# Reading a minibinder's interface with a bacterial four-helix bundle

The starting design was a 93-residue helical minibinder, modelled against a mostly helical face of its target, a bacterial four-helix bundle protein.

The starting binder: RRLARAVERFFRAIKNPKLRSFARRLHRRYPADLRGSPAYREFLRRAPDPPRSREERILAAAELATIVFGVAYGLSRAEREALRPTFLDEFRR

The target: MKRSKSIFDKIGALIPGYRGYAERDSRRNCDKLIRNQISEKLSECVLNINNKIKIEIKNSNFDTLQELEECRQKFNILSDKIKYAPYGESSLFGDSQIKEDELQKIYELDFELYSLLQESEKHLAEATILDILIYIGSIETMINKRNNFIKEYK

Predicted starting complex, target first:
Amino acid sequence: MKRSKSIFDKIGALIPGYRGYAERDSRRNCDKLIRNQISEKLSECVLNINNKIKIEIKNSNFDTLQELEECRQKFNILSDKIKYAPYGESSLFGDSQIKEDELQKIYELDFELYSLLQESEKHLAEATILDILIYIGSIETMINKRNNFIKEYK
Amino acid sequence: RRLARAVERFFRAIKNPKLRSFARRLHRRYPADLRGSPAYREFLRRAPDPPRSREERILAAAELATIVFGVAYGLSRAEREALRPTFLDEFRR
């Protein structure tokens, strides 16, 4: 029987330099790395929407421009939200050892958020506005879950 | 202030209401980037005020639209020029 890769191994394969949160001295750097990576992916989504707008104008399709621009601004808002996450002083970054089950939770949040963004970006060029709004809503939910886990960590 | 009214006249020349509203919103959203755009400054210097004909108004409106979209979406000169025929066709309807 073959064992599945751990979530940590899966994240490490996706994000070079991801060291996790087990070592206290690494926690802030890991959080900063993942936040910057997610923010960069969201900025790439913004650029993809710019291209969709160019294509629509070139094809004389003006009916969806405002909706596409709203999607673009929502990606920008999400990018700022994760980049400048307002944890304050979270106990996650404190002196205490993080229990294995809590490490697993933050690893799952990082993996699921990054994977969702990677898939969303991959399909954005062909996506309808309705699809894009679904991506935005799912990404926002995952960002809120991650921010709340860190903010509320005891 | 006088320039703001002149620019608004060109937006009013856009008959498609969704495109007109969208162009206005982009123009308001990027004032610093527009002030820094050589194309926008040249447009303001050379644009007719008031335009002397419908055709002159339409040409100026299309020029303004290409500049505003160029600033908003980081379009090269070639990309802006590629959009101009689309704007002219739409504004002439």

Every structure here was predicted, and every change in binding was computed rather than measured.

On the binder's second helix, K18 and L19 met target D63 and F62, while F22 lay across target L65, Q66 and E69. From the fifth helix, Y73 reached target N50, I53, E69 and R72. Binder L75 and E79 shared target K54, and binder F69, L83, T86 and F87 gathered around target I57. Each candidate was built on the best design so far, the incumbent, and compared with it.

## F22Y/E79K

It seemed from the prediction that F22Y/E79K, placed in the incumbent, was highly unfavorable to binding. Binder F22 had covered target L65, Q66 and E69, and binder E79 had formed a salt bridge with target K54. The candidate could not be placed reliably. Setting lysine against lysine may have caused repulsion, but the pair did not separate that from the added hydroxyl.

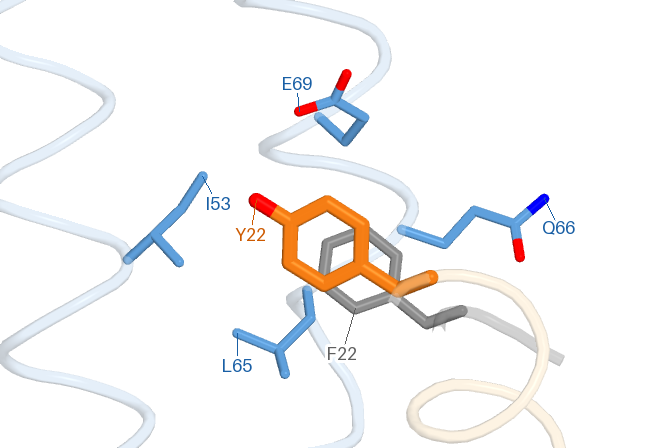
F22Y is shown with the old side chain in gray, the new one in orange, and target I53, L65, Q66 and E69 in blue. The close-ups each come from a single predicted structure, whose polar contacts are dashed; some don't hold up in repeat predictions, and the text doesn't count them.

## E90G

E90G, on the binder's sixth helix, was predicted to disfavor binding. Glutamate had rested against target F62, which glycine only grazed. Removing the side chain probably cost packing, and glycine may also have loosened the helix.

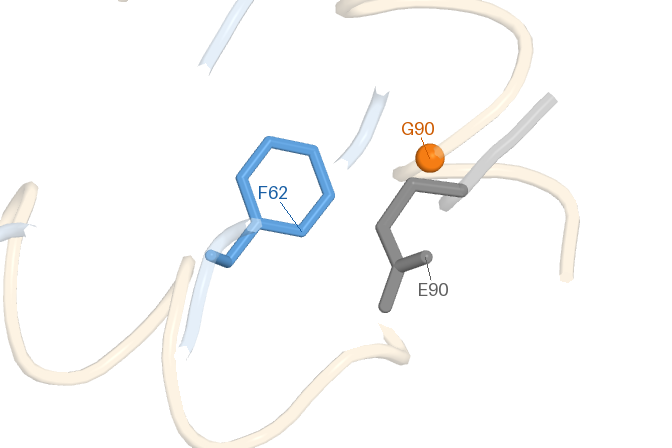
E90G is shown beside target F62.

## L34V/F87L

The modelled interaction of L34V/F87L lost strength against the incumbent. Binder position 34 had no stable contact with either side chain. Leucine at 87 gave up the ring's contact with target I57, and binder K18 left target D63. Either mutation could have been responsible.

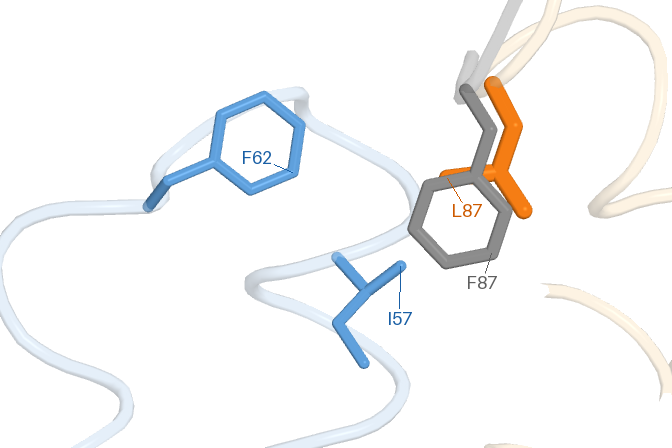
F87L is shown with target I57 and F62.

## L19Q

With L19Q, binding was expected to decrease. Glutamine still met target F62, and binder F87 joined it there, but binder K18 and R25 lost their packing against target D63 and Q66. A polar amide was plausibly a poorer neighbor than leucine for an aromatic ring.

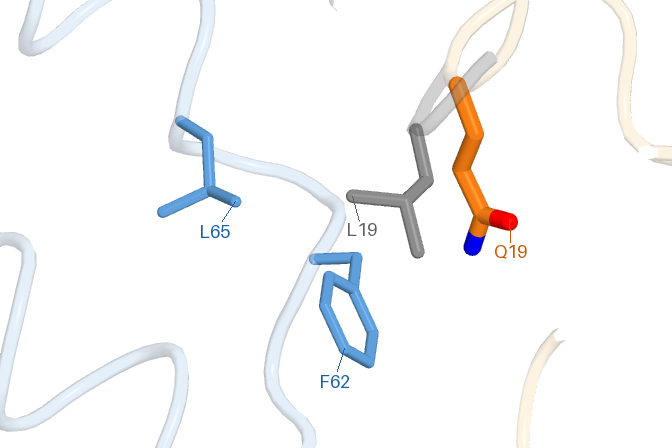
L19Q is shown with target F62 and L65.

## F22Y

F22Y alone likely disfavored complex formation, according to the model. Tyrosine touched target L65, Q66 and E69 just as phenylalanine had, so the contacts left the loss unexplained. Partly burying a hydroxyl may have carried a cost. The steeper fall of F22Y/E79K suggested that the charge reversal had added harm of its own.

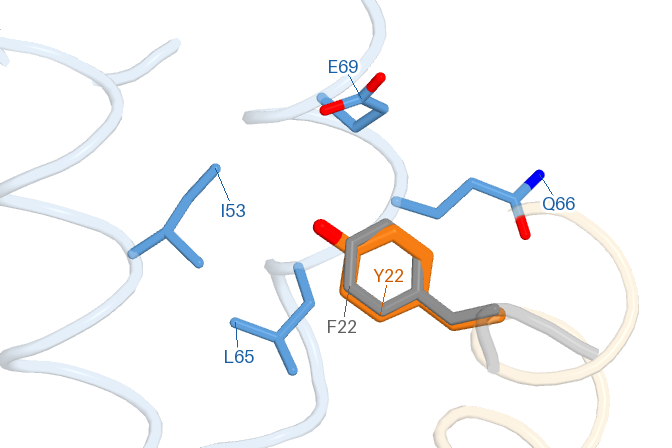
F22Y is shown with target I53, L65, Q66 and E69.

## L19P

Scoring L19P suggested poorer binding. Leucine had leaned on target F62, whereas the proline candidate yielded no trustworthy arrangement. Proline lacks the backbone amide hydrogen that helices use, so it may have distorted the binder's second helix.

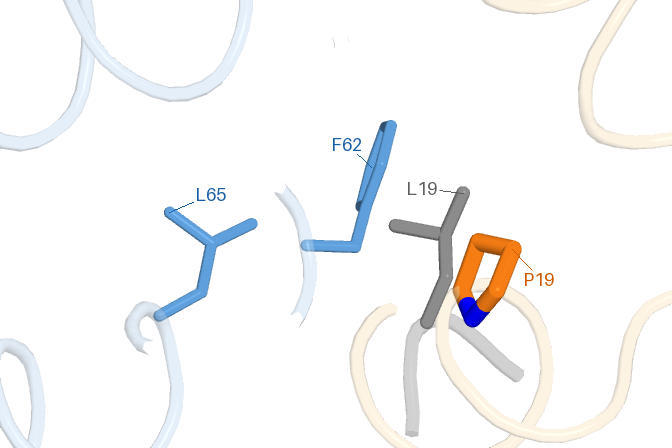
L19P is shown with target F62 and L65.

## K18Y/Y30W

In the model, K18Y/Y30W seemed strongly unfavorable to binding. Binder K18 had lain against target D63, and binder Y30, in a loop, had hydrogen-bonded to target R72. The new complex was too uncertain to read. Losing a positive charge beside aspartate, losing the hydroxyl at 30, or adding bulk could each have mattered.

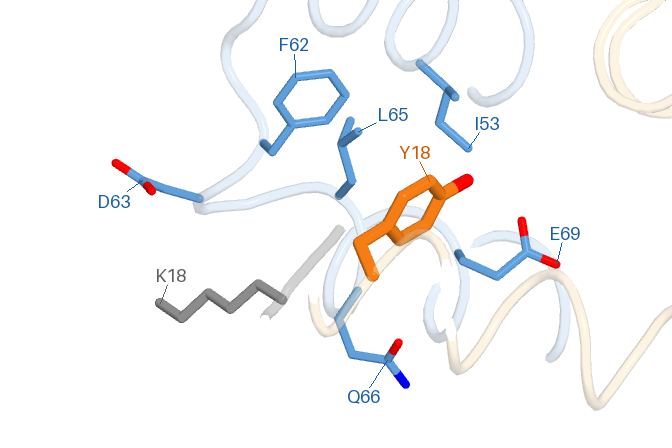
K18Y is shown with target residues including F62, D63 and Q66.

## Y73W/E79A

The predicted interaction of Y73W/E79A lost a great deal of strength. Binder Y73 had nestled against target N50, I53 and R72 while hydrogen-bonding to target E69, and binder E79 had paired with target K54. No dependable placement emerged. Tryptophan is larger and lacks the hydroxyl, and alanine cannot form a salt bridge, so both sites may have suffered.

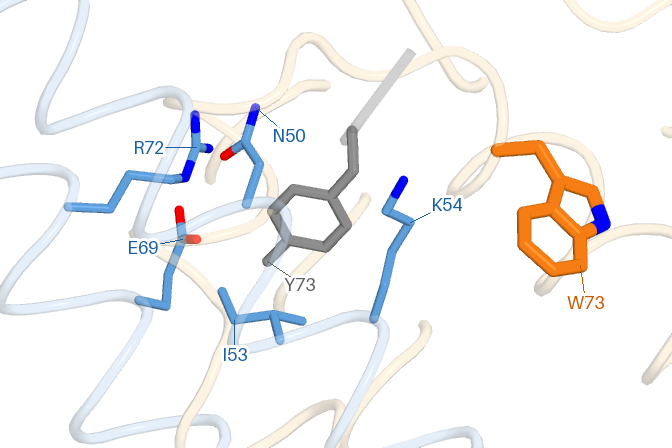
Y73W, laid onto the earlier design's pose, is shown with target N50, I53, K54, E69 and R72.

## E63D/L75M

With E63D/L75M, binding was expected to increase, and this candidate became the incumbent. Binder position 63, in the fifth helix, made no lasting target contact before or after. Methionine at loop position 75 lay against target K54 as leucine had, while binder R25 lost its packing against target Q66. Flexible methionine may have fitted the lysine's hydrocarbon stem better, though the pair did not isolate it.

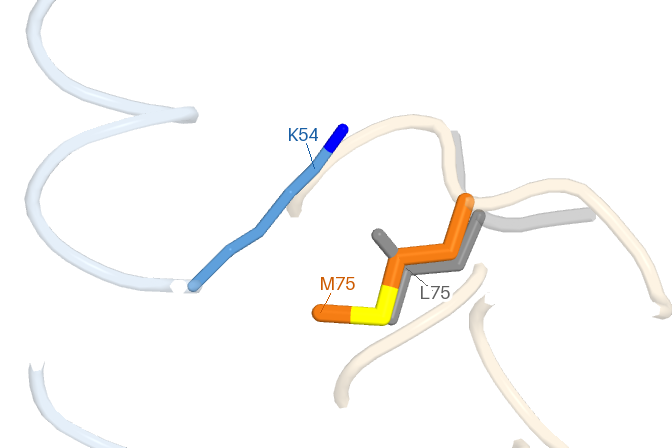
L75M is shown beside target K54.

## L26V/Y30W

L26V/Y30W was predicted to hinder complex formation. Binder L26 had brushed target E69, and the shorter valine made no consistent contact. Tryptophan at 30 lay against target R72 without tyrosine's hydrogen bond. That lost bond and valine's weaker preference for helices were both possible causes.

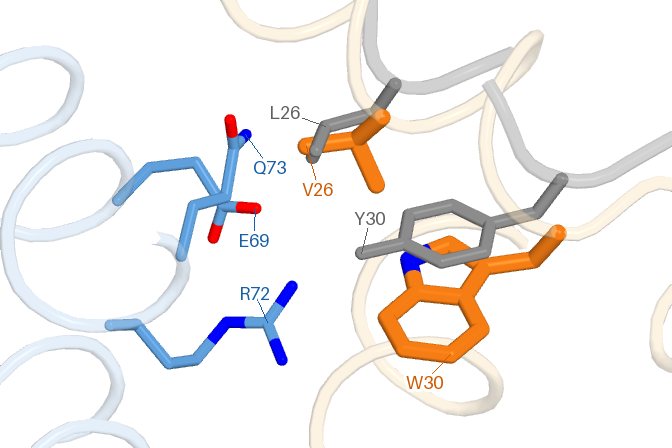
Y30W and L26V are shown with target E69, R72 and Q73.

## K18Y/R29Y

Scoring K18Y/R29Y suggested much poorer binding. Binder K18 had only skimmed target D63 in this incumbent, but binder R29 had formed a salt bridge with target E69. Neither tyrosine held a stable contact. Stripping positive charge from a helix facing acidic residues was a plausible explanation.

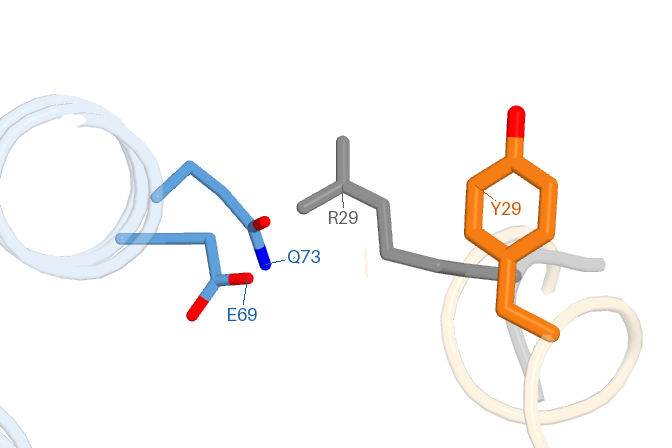
R29Y is shown with target E69 and Q73.

## F87L

It seemed from the computation that F87L, placed alone in the incumbent, was favorable to binding, and it was carried forward. Phenylalanine had pressed against target I57, whereas leucine only grazed target I57 and F62. Elsewhere, binder L26 settled against target E69, perhaps because the smaller side chain let the binder shift. The earlier loss with L34V/F87L could therefore have reflected L34V or the different background.

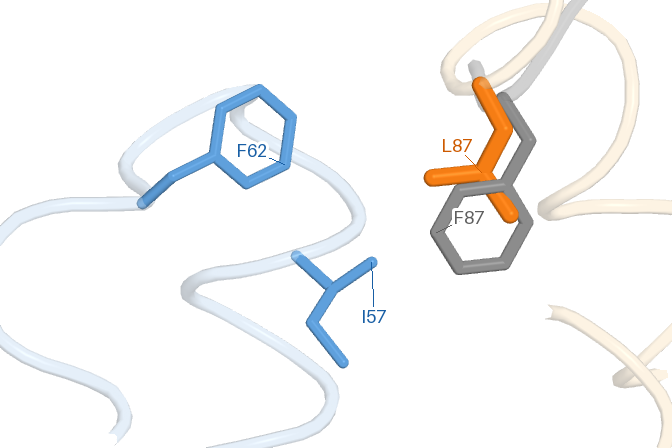
F87L is shown with target I57 and F62.

## H27F/M75L

H27F/M75L was computed to disfavor binding. Binder position 27 had no persistent target contact in either form, and the restored L75 still met target K54. The contacts offered no explanation. The result fitted a preference for methionine at 75, although H27F could also have caused it.

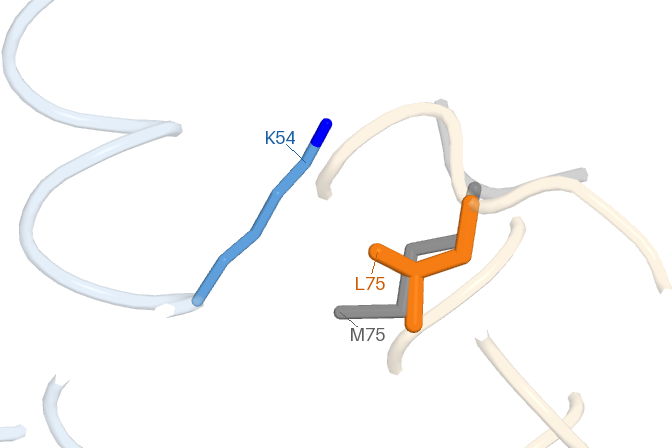
M75L is shown beside target K54.

## Y30L/E79L

The modelled interaction of Y30L/E79L weakened sharply against the incumbent. Binder Y30 had hydrogen-bonded to target R72 and Q73, and binder E79 had kept its salt bridge with target K54. The candidate's position on the target was uncertain. Leucine side chains can supply neither kind of bond, which probably contributed.

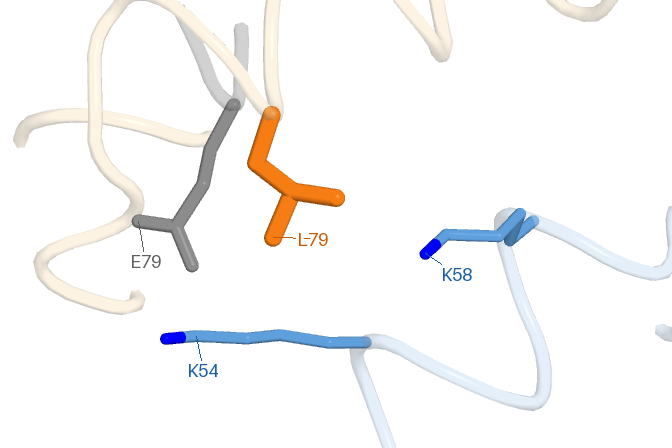
E79L, laid onto the earlier design's pose, is shown with target K54 and K58.

## A72V/E90A

With A72V/E90A, binding was expected to rise, and both mutations were kept. Binder A72 had scarcely reached target R72, whereas V72 made a backbone hydrogen bond to it. Binder Y30 gained packing and a hydrogen bond with target E69, and binder G74 gained a backbone hydrogen bond to target K54, although binder R29 lost its packing against target Q73. Valine's side chain cannot hydrogen-bond, so a small repositioning seemed plausible. Alanine at 90, unlike glycine, stayed against target F62. Neither mutation could be credited alone.

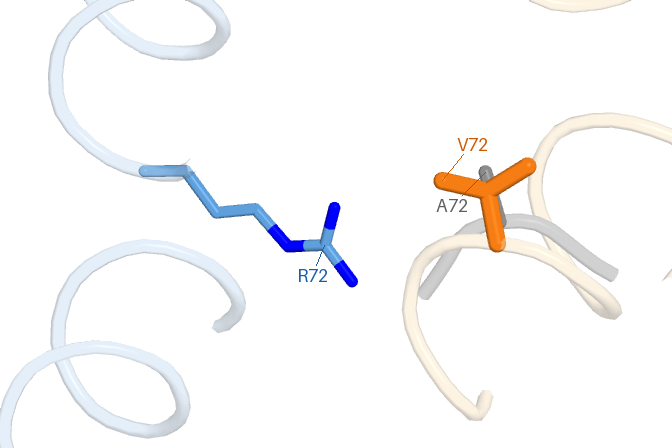
A72V is shown beside target R72.

## E63D/A72V/L75M/F87L/E90A

This last incumbent was the best design overall, and it was predicted to bind far better than the start.

Its sequence: RRLARAVERFFRAIKNPKLRSFARRLHRRYPADLRGSPAYREFLRRAPDPPRSREERILAAADLATIVFGVVYGMSRAEREALRPTLLDAFRR

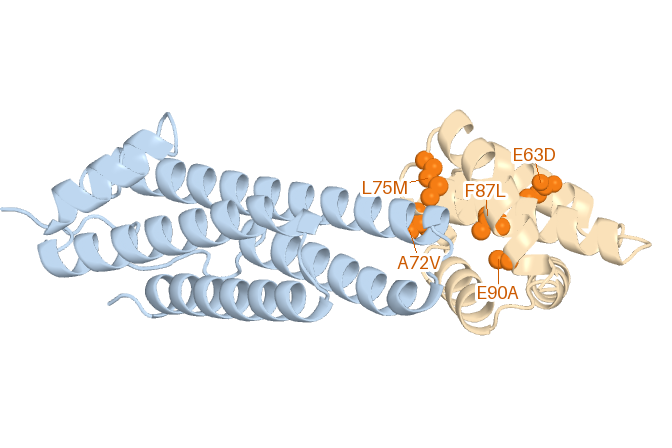
The whole final complex is shown with the target in pale blue, the binder in pale orange, and side chains that differ from the start as orange spheres.

## What the target wanted from a binder

The predictions favored nonpolar side chains over the target's hydrophobic surface: binder L19 and A90 at target F62, binder F22 at target L65, and binder F69 and L83 at target I57. Larger was not always better, since leucine outperformed phenylalanine at binder position 87 when tested alone.

Around that surface, they favored matched polar partners. Binder Y30 and Y73 offered rings and hydroxyls to target E69 and R72. Target K54 was met by the binder's acidic E79, flexible M75 and backbone at G74, while binder V72 made a backbone hydrogen bond to target R72. The favored designs also kept basic side chains at binder positions 18 and 29, though R29 was not among the final contacts.

The predictions argued against glutamine or proline at binder position 19, tyrosine at 22 and glycine at 90. They also disfavored every candidate that replaced binder K18, R29, Y30, Y73 or E79. Those replacements came only in pairs, so their individual costs remained uncertain, but the safer course was to preserve their charges and hydroxyls.